Finding a grip on a lysine-rich ribosomal protein

How do you hold a protein that is covered in positive charge but still has greasy patches in between? That is the problem posed by the small ribosomal subunit protein bS18 from Bacteria, a protein that normally sits against ribosomal RNA. The binder here is a 90-residue minibinder, changed a few residues at a time, with each new design compared with the best one so far.

Target, bS18: MAKKAKLKISTRLLRKKARRSSYGSAKRCRFSSGEIPTSAIDYKNVALLKSFITERGKILPARISGTCAQYQRKVAREIKKARAMALLPYASGHAF

Starting design: GEEVEIEYDEDNEDYIEDLINLLKDAGLYPMIEDMVYNGIIMDLTVEEVVEDVIKEILGDDDDDEVKNIKLMIKFVVRYLYKRILKKLLQ

The predicted pose of the binder on its target:
């Protein structure tokens, strides 16, 4: 097999497929919708942050929670702070 | 037409940056990055994440015109999976 090969990508086709995707747009973000104020994303608000982790302590994916990317990053930051302050568990049964 | 050629080889991953730039230009990269991160924290294998990303972008389309897009997705997802998993284990 040749070590170098060529990959031809149609940018028009790629953009067409991108417009078809509905990832994230079909779900309502609880923060963007105003259901929950963004000021509530705080490491001390353990009750709220618990709704964004699994039973094993892993952070729920944005696809599951419906959270917009910017708020997902803020939620993850505050969960990590809460873990450091022993307010939330680290992932239980975490293999690596 | 509007085609981009990218040379790739097995010895290095320099071509991945070019593929990522194409995905960024198309607006797909943030979604792919999120799907990889989400797959890892949901304990999906890299191959399961590849299939999820392919299905999201291409649906059930399996003809020859999307073959190269599938390969691009495979290369980028495998790269990101390894990199993101490594960060999460640190």
């Amino acid at each position: 097999m040749a070590k170098k090969a060529k990959l031809k990508i149609s940018t028009r086709l790629l953009r067409k497929k991108a417009r078809r995707s509905s990832y994230g747009s079909a779900k309502r973000c609880r923060f963007s919708s105003g259901e929950i104020p963004t000021s509530a994303i705080d490491y001390k608000n353990v009750a709220l942050l618990k709704s964004f982790i699994t039973e094993r302590g892993k952070i729920l994916p944005a696809r599951i929670s419906g959270t917009c990317a910017q708020y997902q990053r803020k939620v993850a930051r505050e969960i990590k702070k809460a873990r450091a302050m022993a307010l939330l568990p680290y992932a239980s049964g975490h293999a690596f | 037409g509007e085609e981009v050629e990218i040379e790739y080889d097995e010895d290095n991953e320099d071509y991945i940056e070019d593929l990522i730039n194409l995905l960024k230009d198309a607006g797909l990269y943030p979604m792919i990055e999120d799907m990889v991160y989400n797959g890892i924290i949901m304990d999906l294998t890299v191959e399961e994440v590849v299939e999820d990303v392919i299905k999201e972008i291409l649906g059930d389309d399996d003809d020859d015109e999307v073959k190269n897009i599938k390969l691009m997705i495979k290369f980028v997802v495998r790269y990101l999976y390894k990199r993101i998993l490594k960060k999460l284990l640190q």

The target site includes a strand, K4 to S10, where lysines alternate with A5, L7 and I9. Beside it lie a helix carrying L13, L14 and K17, a loop with Y23, another loop around K58 to P61, and helices bearing R63, R73, R77, K80 and R83. A binder needs acids for the charges, oily side chains for the gaps, and partners for the exposed strand. None of what follows has been tested at the bench; the structures and the outcomes alike are model predictions. The model also finds no reliable placement for the starting design, so its contacts are unknown at first.

Q: Design 1 makes four swaps in the starting design, our first current lead: D43P in a loop, E56L in helix 3, G59S in the loop after it, and L71I in helix 4. Two remove an acid, one adds a small polar group, and one reshapes an oily side chain. What happens?

A: The design is predicted to be tolerated, no better and no worse, so the lead stays as it was. The model still cannot place the binder with confidence, so there are no contacts from which to judge any of the four swaps.

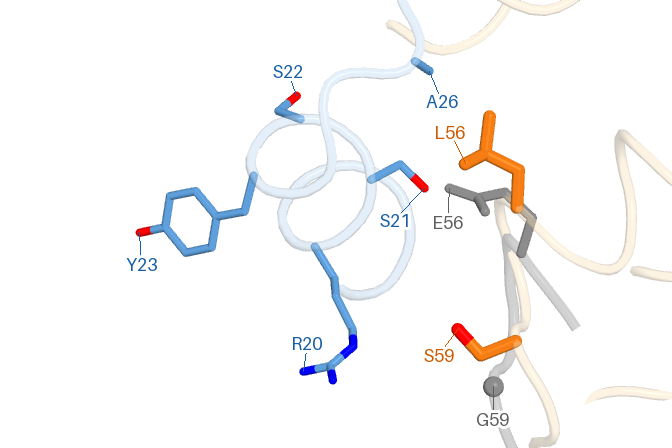
Close-up of E56L and G59S near target residues R20, S21, S22, Y23 and A26, with the old side chains in gray, the new ones in orange and the target's residues in blue. Here and below, any dashes link polar atoms that lie close in one sampled model; a bond that most other predictions lack is treated as absent in the text.

Q: Design 2 returns to the starting sequence and tries K24M in helix 1, D52E in helix 3 and E65G in helix 4. The first removes a positive charge, the second lengthens an acid by one carbon, and the third strips away a side chain. Does any of this help?

A: By the model, this design is about as likely to bind as the lead, which is unchanged. Without a dependable pose, the contacts explain nothing here. D52E keeps its negative charge, but whether that charge reaches a target residue cannot be seen.

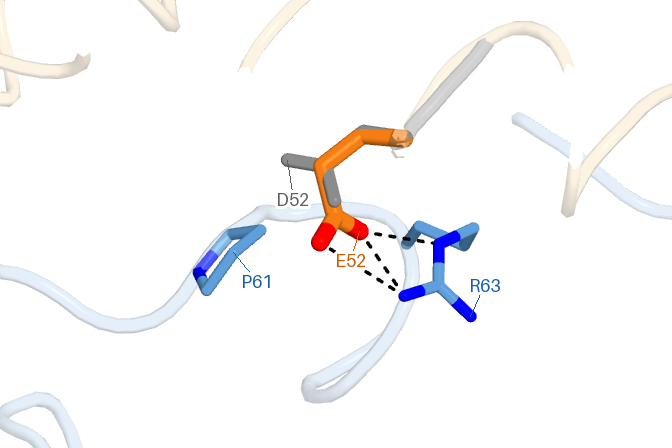
Close-up of D52E near target residues P61 and R63, with the old binder laid onto the new pose.

Q: Design 3 works mostly on helix 2, with M31E, D34N and M35I, and adds E47D in helix 3. It trades an oily side chain for an acid, an acid for a neutral amide, and one oily shape for another. Is helix 2 sensitive to this?

A: No effect on affinity is expected, and the current lead stands. The binder remains without a trustworthy placement, so this result says little about what helix 2 needs once it is properly docked.

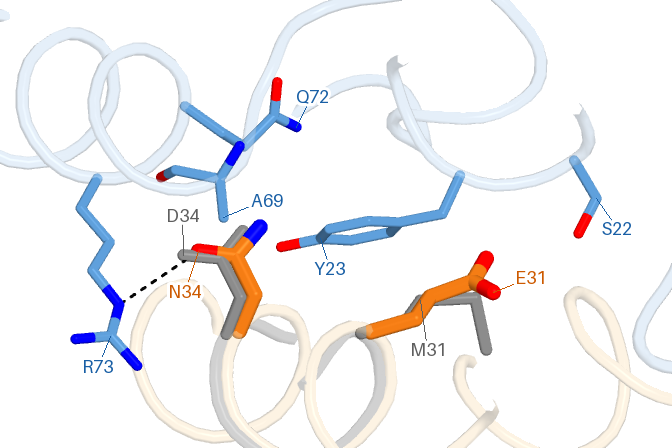
Close-up of D34N and M31E near target residues S22, Y23, A69, Q72 and R73, with the old binder laid onto the new pose.

Q: Design 4 has two swaps: E5D, which shortens an acid in strand 1, and D34H, which replaces an acid in helix 2 with an aromatic ring that can hydrogen-bond. Again the lead offers no reliable contacts to compare. Does either change matter?

A: The pair is predicted to be neutral, and neither swap is kept. The pose is still unsettled, so the contacts cannot say whether D34H suits its surroundings.

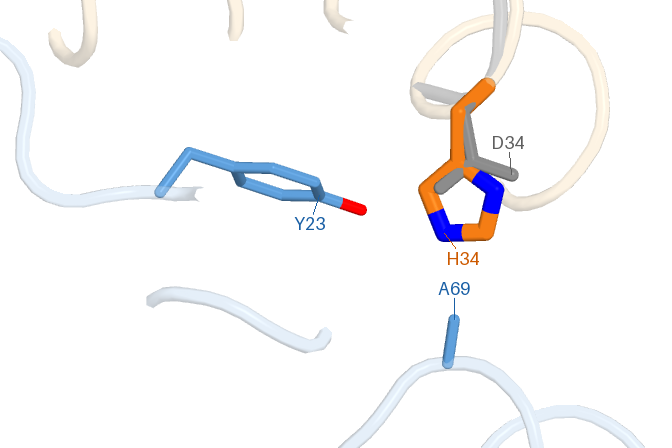
Close-up of D34H near target residues Y23 and A69, with the old binder laid onto the new pose.

Q: Design 5 combines Y8F in strand 1, L44Y in a loop and D52E in helix 3. One swap removes a hydroxyl, one adds a hydroxyl on a ring, and one lengthens an acid. What does this set do to the starting design?

A: It is expected to enhance affinity greatly, and all three swaps carry forward into a new current lead. The binder now has a confident pose. F8 pairs backbone to backbone with the target's A5 and rests against it. Y44 covers K58 and P61 and hydrogen-bonds to the backbone of I59, while E52 touches P61 and forms a salt bridge with R63. Oily, polar and charged contacts probably all contribute, but the swaps were not separated. D52E alone cannot be credited, since it also appeared in design 2 without benefit.

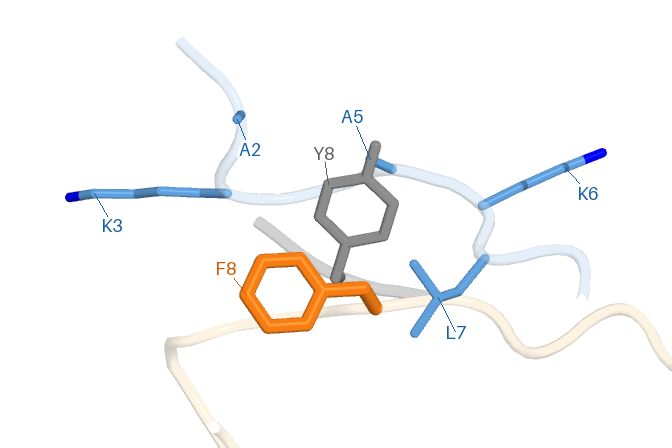
Close-up of Y8F near target residues A2, K3, A5, K6 and L7.

Q: Design 6 applies G1E, E7F and N38S to the new lead. G1, at the tip of the chain, only grazes the target's R12, and E7 in strand 1 lightly touches A5 and K6. N38 in helix 2 does more: it hydrogen-bonds to the backbone of A69 and lies against Q72 and R73. Can these three change together?

A: The design is predicted to bind far worse, and the lead is kept. E1 makes only a glancing contact with T11, though F7 does settle against K6 and E5 gains salt bridges with K6 and K8. S38 loses the hydrogen bond and keeps just a light touch on A69 and R73. Serine's smaller side chain may be too short for N38's job, though the three swaps came together.

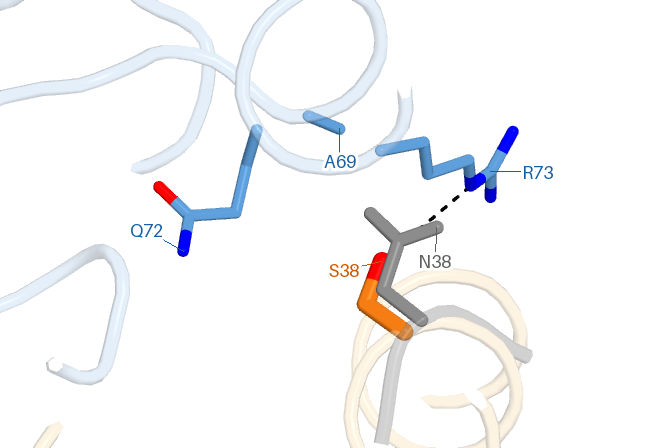
Close-up of N38S near target residues A69, Q72 and R73.

Q: Design 7 brings in bulk with E5W in strand 1, L22F in helix 1 and I69W in helix 4, plus the small E7S in strand 1. In the lead, E5 lies along K6 and K8, L22 meets I9, I69 sits on L13 and L14, and E7 barely reaches A5 and K6. Is bigger better?

A: This one is far less likely to bind, by the model, so nothing is carried forward. Yet W5, S7 and F22 keep their predecessors' contacts, and W69 even adds I9 and a hydrogen bond to the backbone of S10. Elsewhere, F8, L23 and L28 lose their packing against A5, L14 and A18. The added bulk may disturb those neighbors, but the contacts do not fully explain so large a drop.

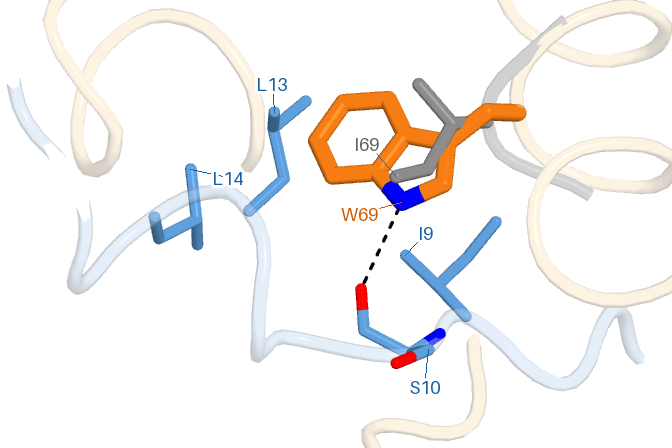
Close-up of I69W near target residues I9, S10, L13 and L14.

Q: Design 8 tries D9S in strand 1, E10P in the next loop, D34E in helix 2 and Y44V in the loop after it. D9 rests on K4, E10 skims K3, and D34 lies against Y23 and A69. Y44 covers K58 and P61 and hydrogen-bonds to the backbone of I59. Which of these contacts can be spared?

A: Taken together, the swaps are predicted to be severely damaging; the lead remains. The model loses its confident placement, so no new contacts can be read. One likely contributor is V44, whose side chain has no polar group to replace tyrosine's hydrogen bond, but the other three swaps are not cleared.

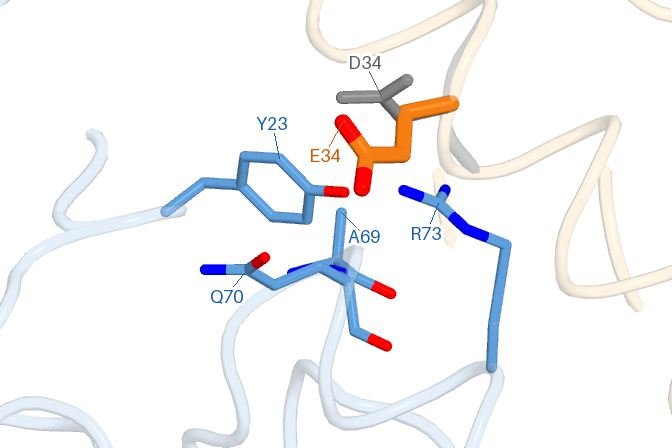
Close-up of D34E near target residues Y23, A69, Q70 and R73, with the variant laid onto the earlier design's pose.

Q: Design 9 pairs M35I in helix 2 with N68E in helix 4. M35 sits against Y23. N68 lies on L7 and K8 and hydrogen-bonds to the backbone of K8. What do a branched oily side chain and a new acid bring?

A: The design is predicted to be advantageous, and both swaps join the current lead. I35 and E68 keep the contacts of the residues they replace. Beyond them, L19 now meets L7 and D34 hydrogen-bonds to Y23, while D9 lets go of K4. A negative charge near K8 plausibly helps, but M35I could share the credit.

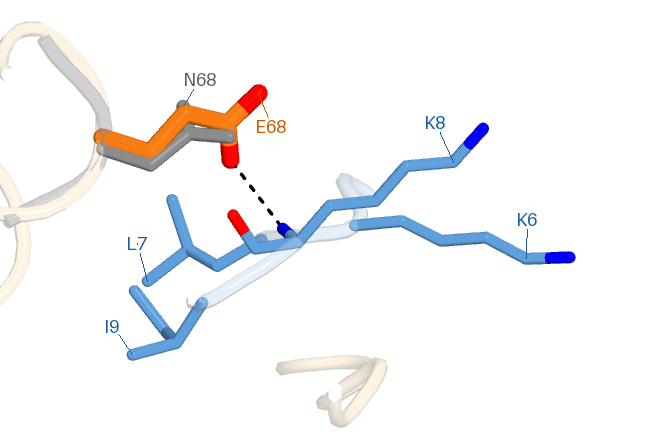
Close-up of N68E near target residues K6, L7, K8 and I9.

Q: Design 10 makes two conservative acid swaps, E2D in the first loop and D64E at the start of helix 4. E2 pairs with T11 through its backbone, twice over, and forms a salt bridge with R12. D64 has no lasting contact with the target. Does acid length matter here?

A: Affinity is expected to stay about the same, so the lead does not change. D2 keeps one backbone pairing with T11 but loses the other hydrogen bond and the salt bridge. E64 remains uninvolved. The R12 contact may therefore add little.

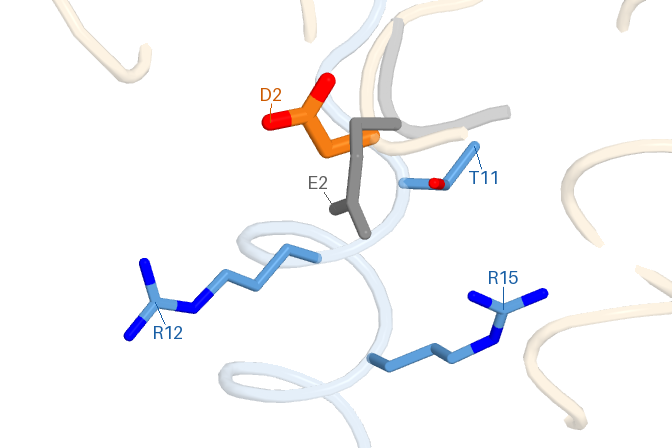
Close-up of E2D near target residues T11, R12 and R15.

Q: Design 11 tries E2D again, now alongside K82R in helix 4. E2 has the same contacts with T11 and R12 as before, and K82 has no steady partner on the target. Is the result different with a new companion?

A: It is again predicted to be tolerated, without gain, and neither swap is adopted. D2 holds both backbone hydrogen bonds to T11 this time, losing only the salt bridge with R12. R82 still finds no partner. This fits the idea that the acid's side chain at position 2 is dispensable.

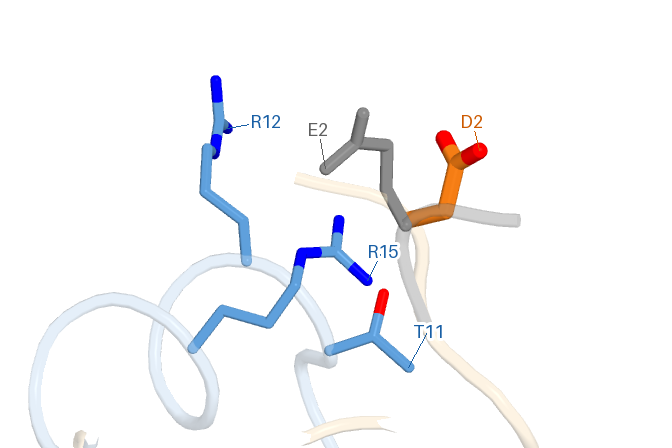
Close-up of E2D near target residues T11, R12 and R15, in the design that also carries K82R.

Q: Design 12 changes D43Y in a loop and K55Q in helix 3. D43 forms a salt bridge with K80. K55 lies against R63, although both are positively charged. Would an aromatic ring and a neutral amide suit these spots better?

A: They are expected to reduce affinity sharply, and the lead holds. The confident pose is gone, so the new contacts are unknown. Tyrosine cannot supply the negative charge that D43 offers K80, which may be part of the cause. Removing the like charge beside R63 brings no visible rescue.

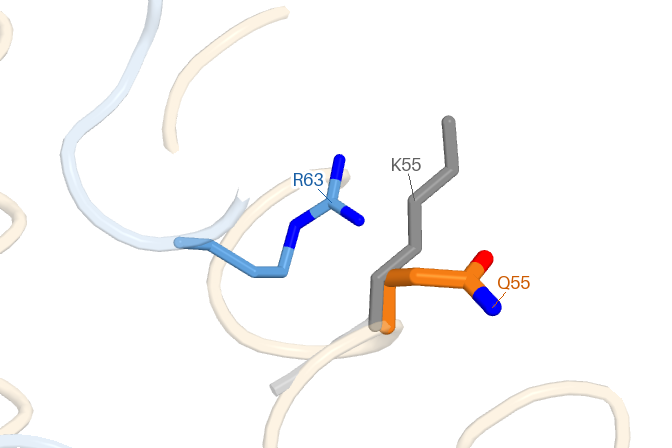
Close-up of K55Q near target residue R63.

Q: Design 13 spreads four swaps around: I6T and F8V in strand 1, L23M in helix 1 and E48K in helix 3. I6 pairs with L7 through its backbone, and F8 does so with A5 while resting on A5 and L7. L23 sits on L14, and E48 forms a salt bridge with K58. How much of this can be altered?

A: The combination is predicted to bind far worse, and is set aside. T6 and V8 keep their backbone pairing, but V8 no longer covers A5, M23 leaves L14, and K48 has no steady contact. Y44 also loses K58, while D9 gains K4. Turning an acid into a lysine near K58 probably replaces attraction with repulsion, though the other swaps may hurt too.

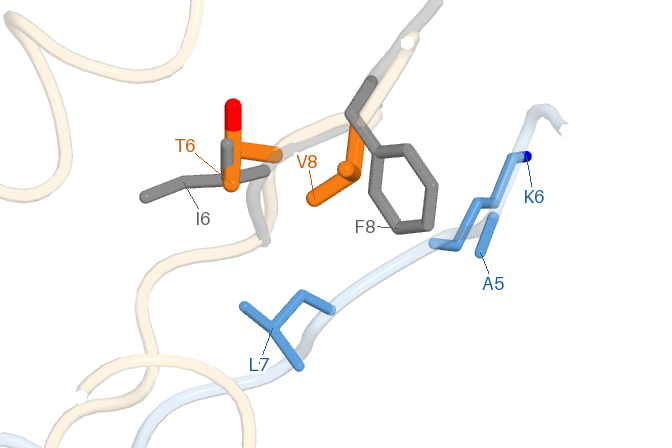
Close-up of F8V and I6T near target residues A5, K6 and L7.

Q: Design 14 tests D9G in strand 1 and L22I in helix 1. D9 now only brushes A2 and K3, while L22 sits against I9. Can a weakly engaged acid go, and can one oily side chain stand in for another?

A: Both changes together are predicted to be tolerated, with the lead left as it is. G9 still skims K3, and I22 keeps its contact with I9. Isoleucine is about as oily and as large as leucine, which likely explains why the I9 contact survives.

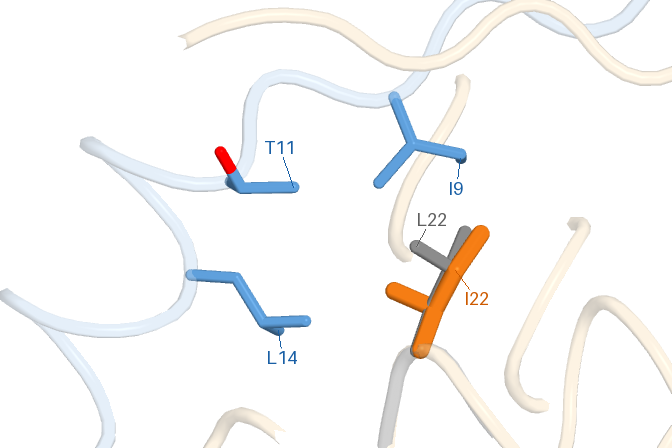
Close-up of L22I near target residues I9, T11 and L14.

Q: Design 15 swaps M31F in helix 2 and E52Q in helix 3. M31 rests on Y23. E52 touches P61 and forms a salt bridge with R63. Does an extra ring near Y23 make up for a lost charge near R63?

A: By the model, this design is much less likely to bind, and the lead survives intact. No dependable pose remains to show where F31 or Q52 goes. Glutamine is close to glutamate in size but carries no charge, so losing the attraction to R63 is a plausible reason. M31F cannot be ruled out.

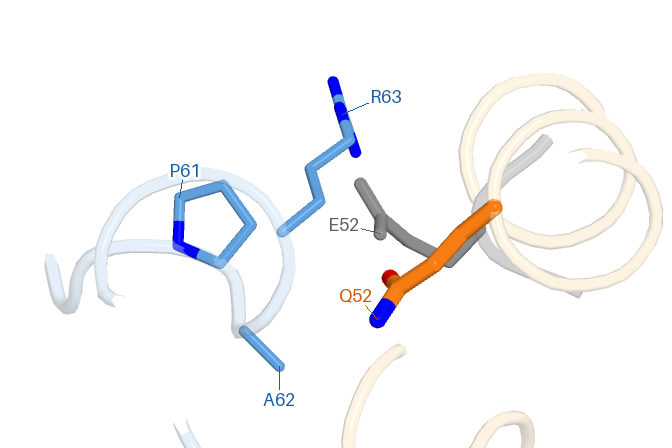
Close-up of E52Q near target residues P61, A62 and R63.

Q: Design 16 carries E7R in strand 1, L28I in helix 2, D43E in a loop and I69L in helix 4. E7 lies on K6, L28 on L14 and A18, and I69 on L13 and L14. D43 has its salt bridge with K80. What do these four do together?

A: The set is expected to enhance affinity, and all four swaps enter the current lead. R7 merely grazes A5 and K6, and I28 keeps A18 but not L14. E43 rests on K80 and forms a salt bridge with R83, while L69 reaches I9 as well as L13 and L14. E5 also gains a salt bridge with K6, and D34 settles on Y23. Better oily coverage by L69 is a reasonable guess at one cause, but the credit cannot be divided.

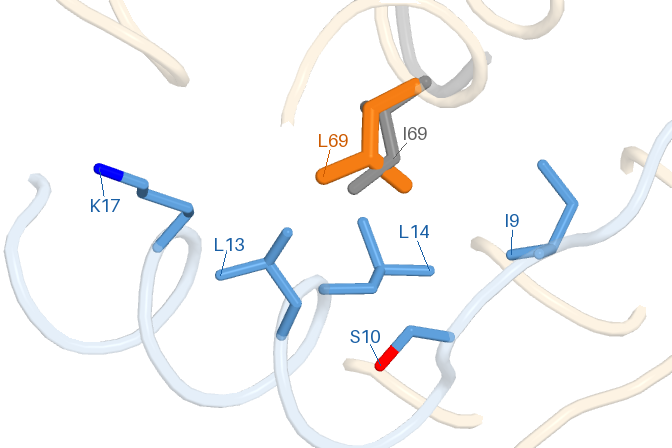
Close-up of I69L near target residues I9, S10, L13, L14 and K17.

Q: Design 17 makes E56G in helix 3, D61Q in the following loop, and E68S and L69Q in helix 4. E56 hydrogen-bonds to S21 and lies on Y23, and D61 forms a salt bridge with K17. E68 touches L7 and K8 and hydrogen-bonds to the backbone of K8, while L69 covers I9, L13 and L14. Can smaller or neutral residues cope?

A: The design is predicted to be highly damaging, so the lead stays put. G56, Q61 and S68 are left with only faint contacts. Q69 gains a hydrogen bond to the backbone of S10 but gives up I9. Three acids vanish from a positively charged site, which probably weakens the attraction, though no single swap can be blamed.

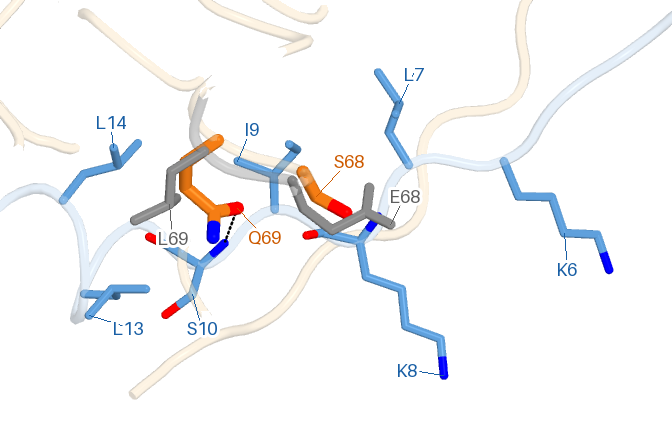
Close-up of L69Q and E68S near target residues K6, L7, K8, I9, S10, L13 and L14.

Q: Design 18 puts D11Y in a loop and Y37F in helix 2. D11 forms a salt bridge with K3. Y37 rests on R73 and hydrogen-bonds to R77. Are the rings enough without the charge and the hydroxyl?

A: Affinity is expected to fall steeply, and both swaps are dropped. Y11 makes no steady contact. F37 still covers R73 but has lost its hydrogen bond to R77, as phenylalanine has no hydroxyl. L19 and F75 also leave L7, while E56 gains a hydrogen bond to the backbone of Y23. Losing two polar links to basic residues is a likely cause, shared between the swaps.

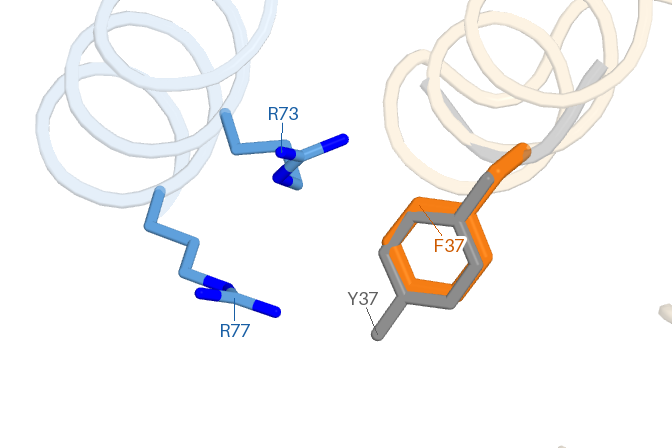
Close-up of Y37F near target residues R73 and R77.

Q: Design 19 combines E3A in strand 1, E52K in helix 3, D61E in a loop and L69A in helix 4. E3 lies on K8, E52 touches P61 and pairs with R63, D61 pairs with K17, and L69 covers I9, L13 and L14. What is left after these swaps?

A: The group is predicted to bind far worse, and the current lead is unchanged. The model no longer settles on a pose, so the new contacts are unknown. K52 sets a positive charge where an acid had met R63, so repulsion is a plausible reason. A69 is also much smaller than leucine, and the two effects cannot be separated.

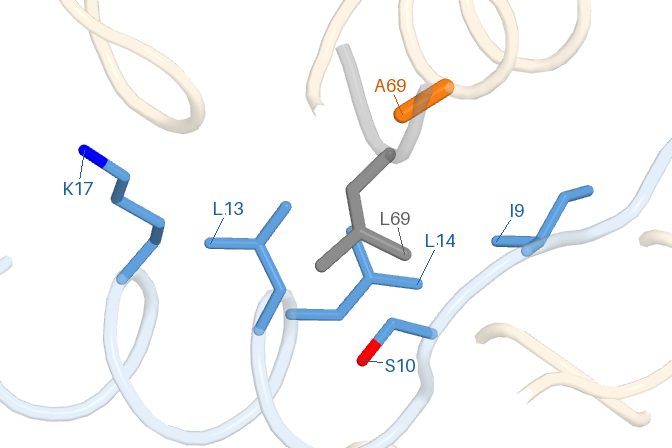
Close-up of L69A near target residues I9, S10, L13, L14 and K17.

The best design overall is therefore the lead set by design 16. It differs from the start by Y8F, L44Y, D52E, M35I, N68E, E7R, L28I, D43E and I69L, and it is predicted to bind far better than the starting design.

Final design: GEEVEIRFDEDNEDYIEDLINLLKDAGIYPMIEDIVYNGIIMEYTVEEVVEEVIKEILGDDDDDEVKELKLMIKFVVRYLYKRILKKLLQ

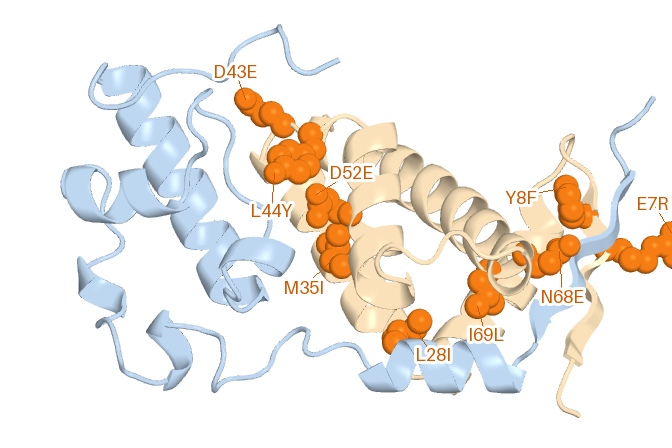
The whole final complex, with the target in pale blue, the binder in pale orange, and the side chains that differ from the start shown as orange spheres.

What does this target want from a binder? The predictions favor acids set opposite its basic residues. In the final model, E5 pairs with K6, D11 with K3, E43 with R83, E48 with K58, E52 with R63 and D61 with K17. Position 52 gives the steadiest hint: both the neutral Q and the positive K appear in designs predicted to be far worse, though always with other swaps. Not every acid matters equally, since E2D and D9G sit in designs predicted to be neutral.

The strand wants a partner strand. Binder residues 2, 4, 6 and 8 pair with it through their backbones, and F8 adds oily cover over A5 and L7. Next to it, I9, L13 and L14 favor a mid-sized oily side chain at position 69. Leucine sits there in the best design, while W, Q and A all appear in designs predicted to be far worse. Position 22 seems to accept leucine or isoleucine against I9.

A few places appear to call for side chains that can hydrogen-bond: Y44 at I59, N38 at A69, Y37 at R77, E56 at S21 and E68 at K8. The safest course, by these predictions, is to avoid trimming or neutralizing them, to avoid placing a lysine opposite K58 or R63, and not to count on extra bulk. Most swaps were tried in groups, so these are leanings to test one at a time, not settled rules.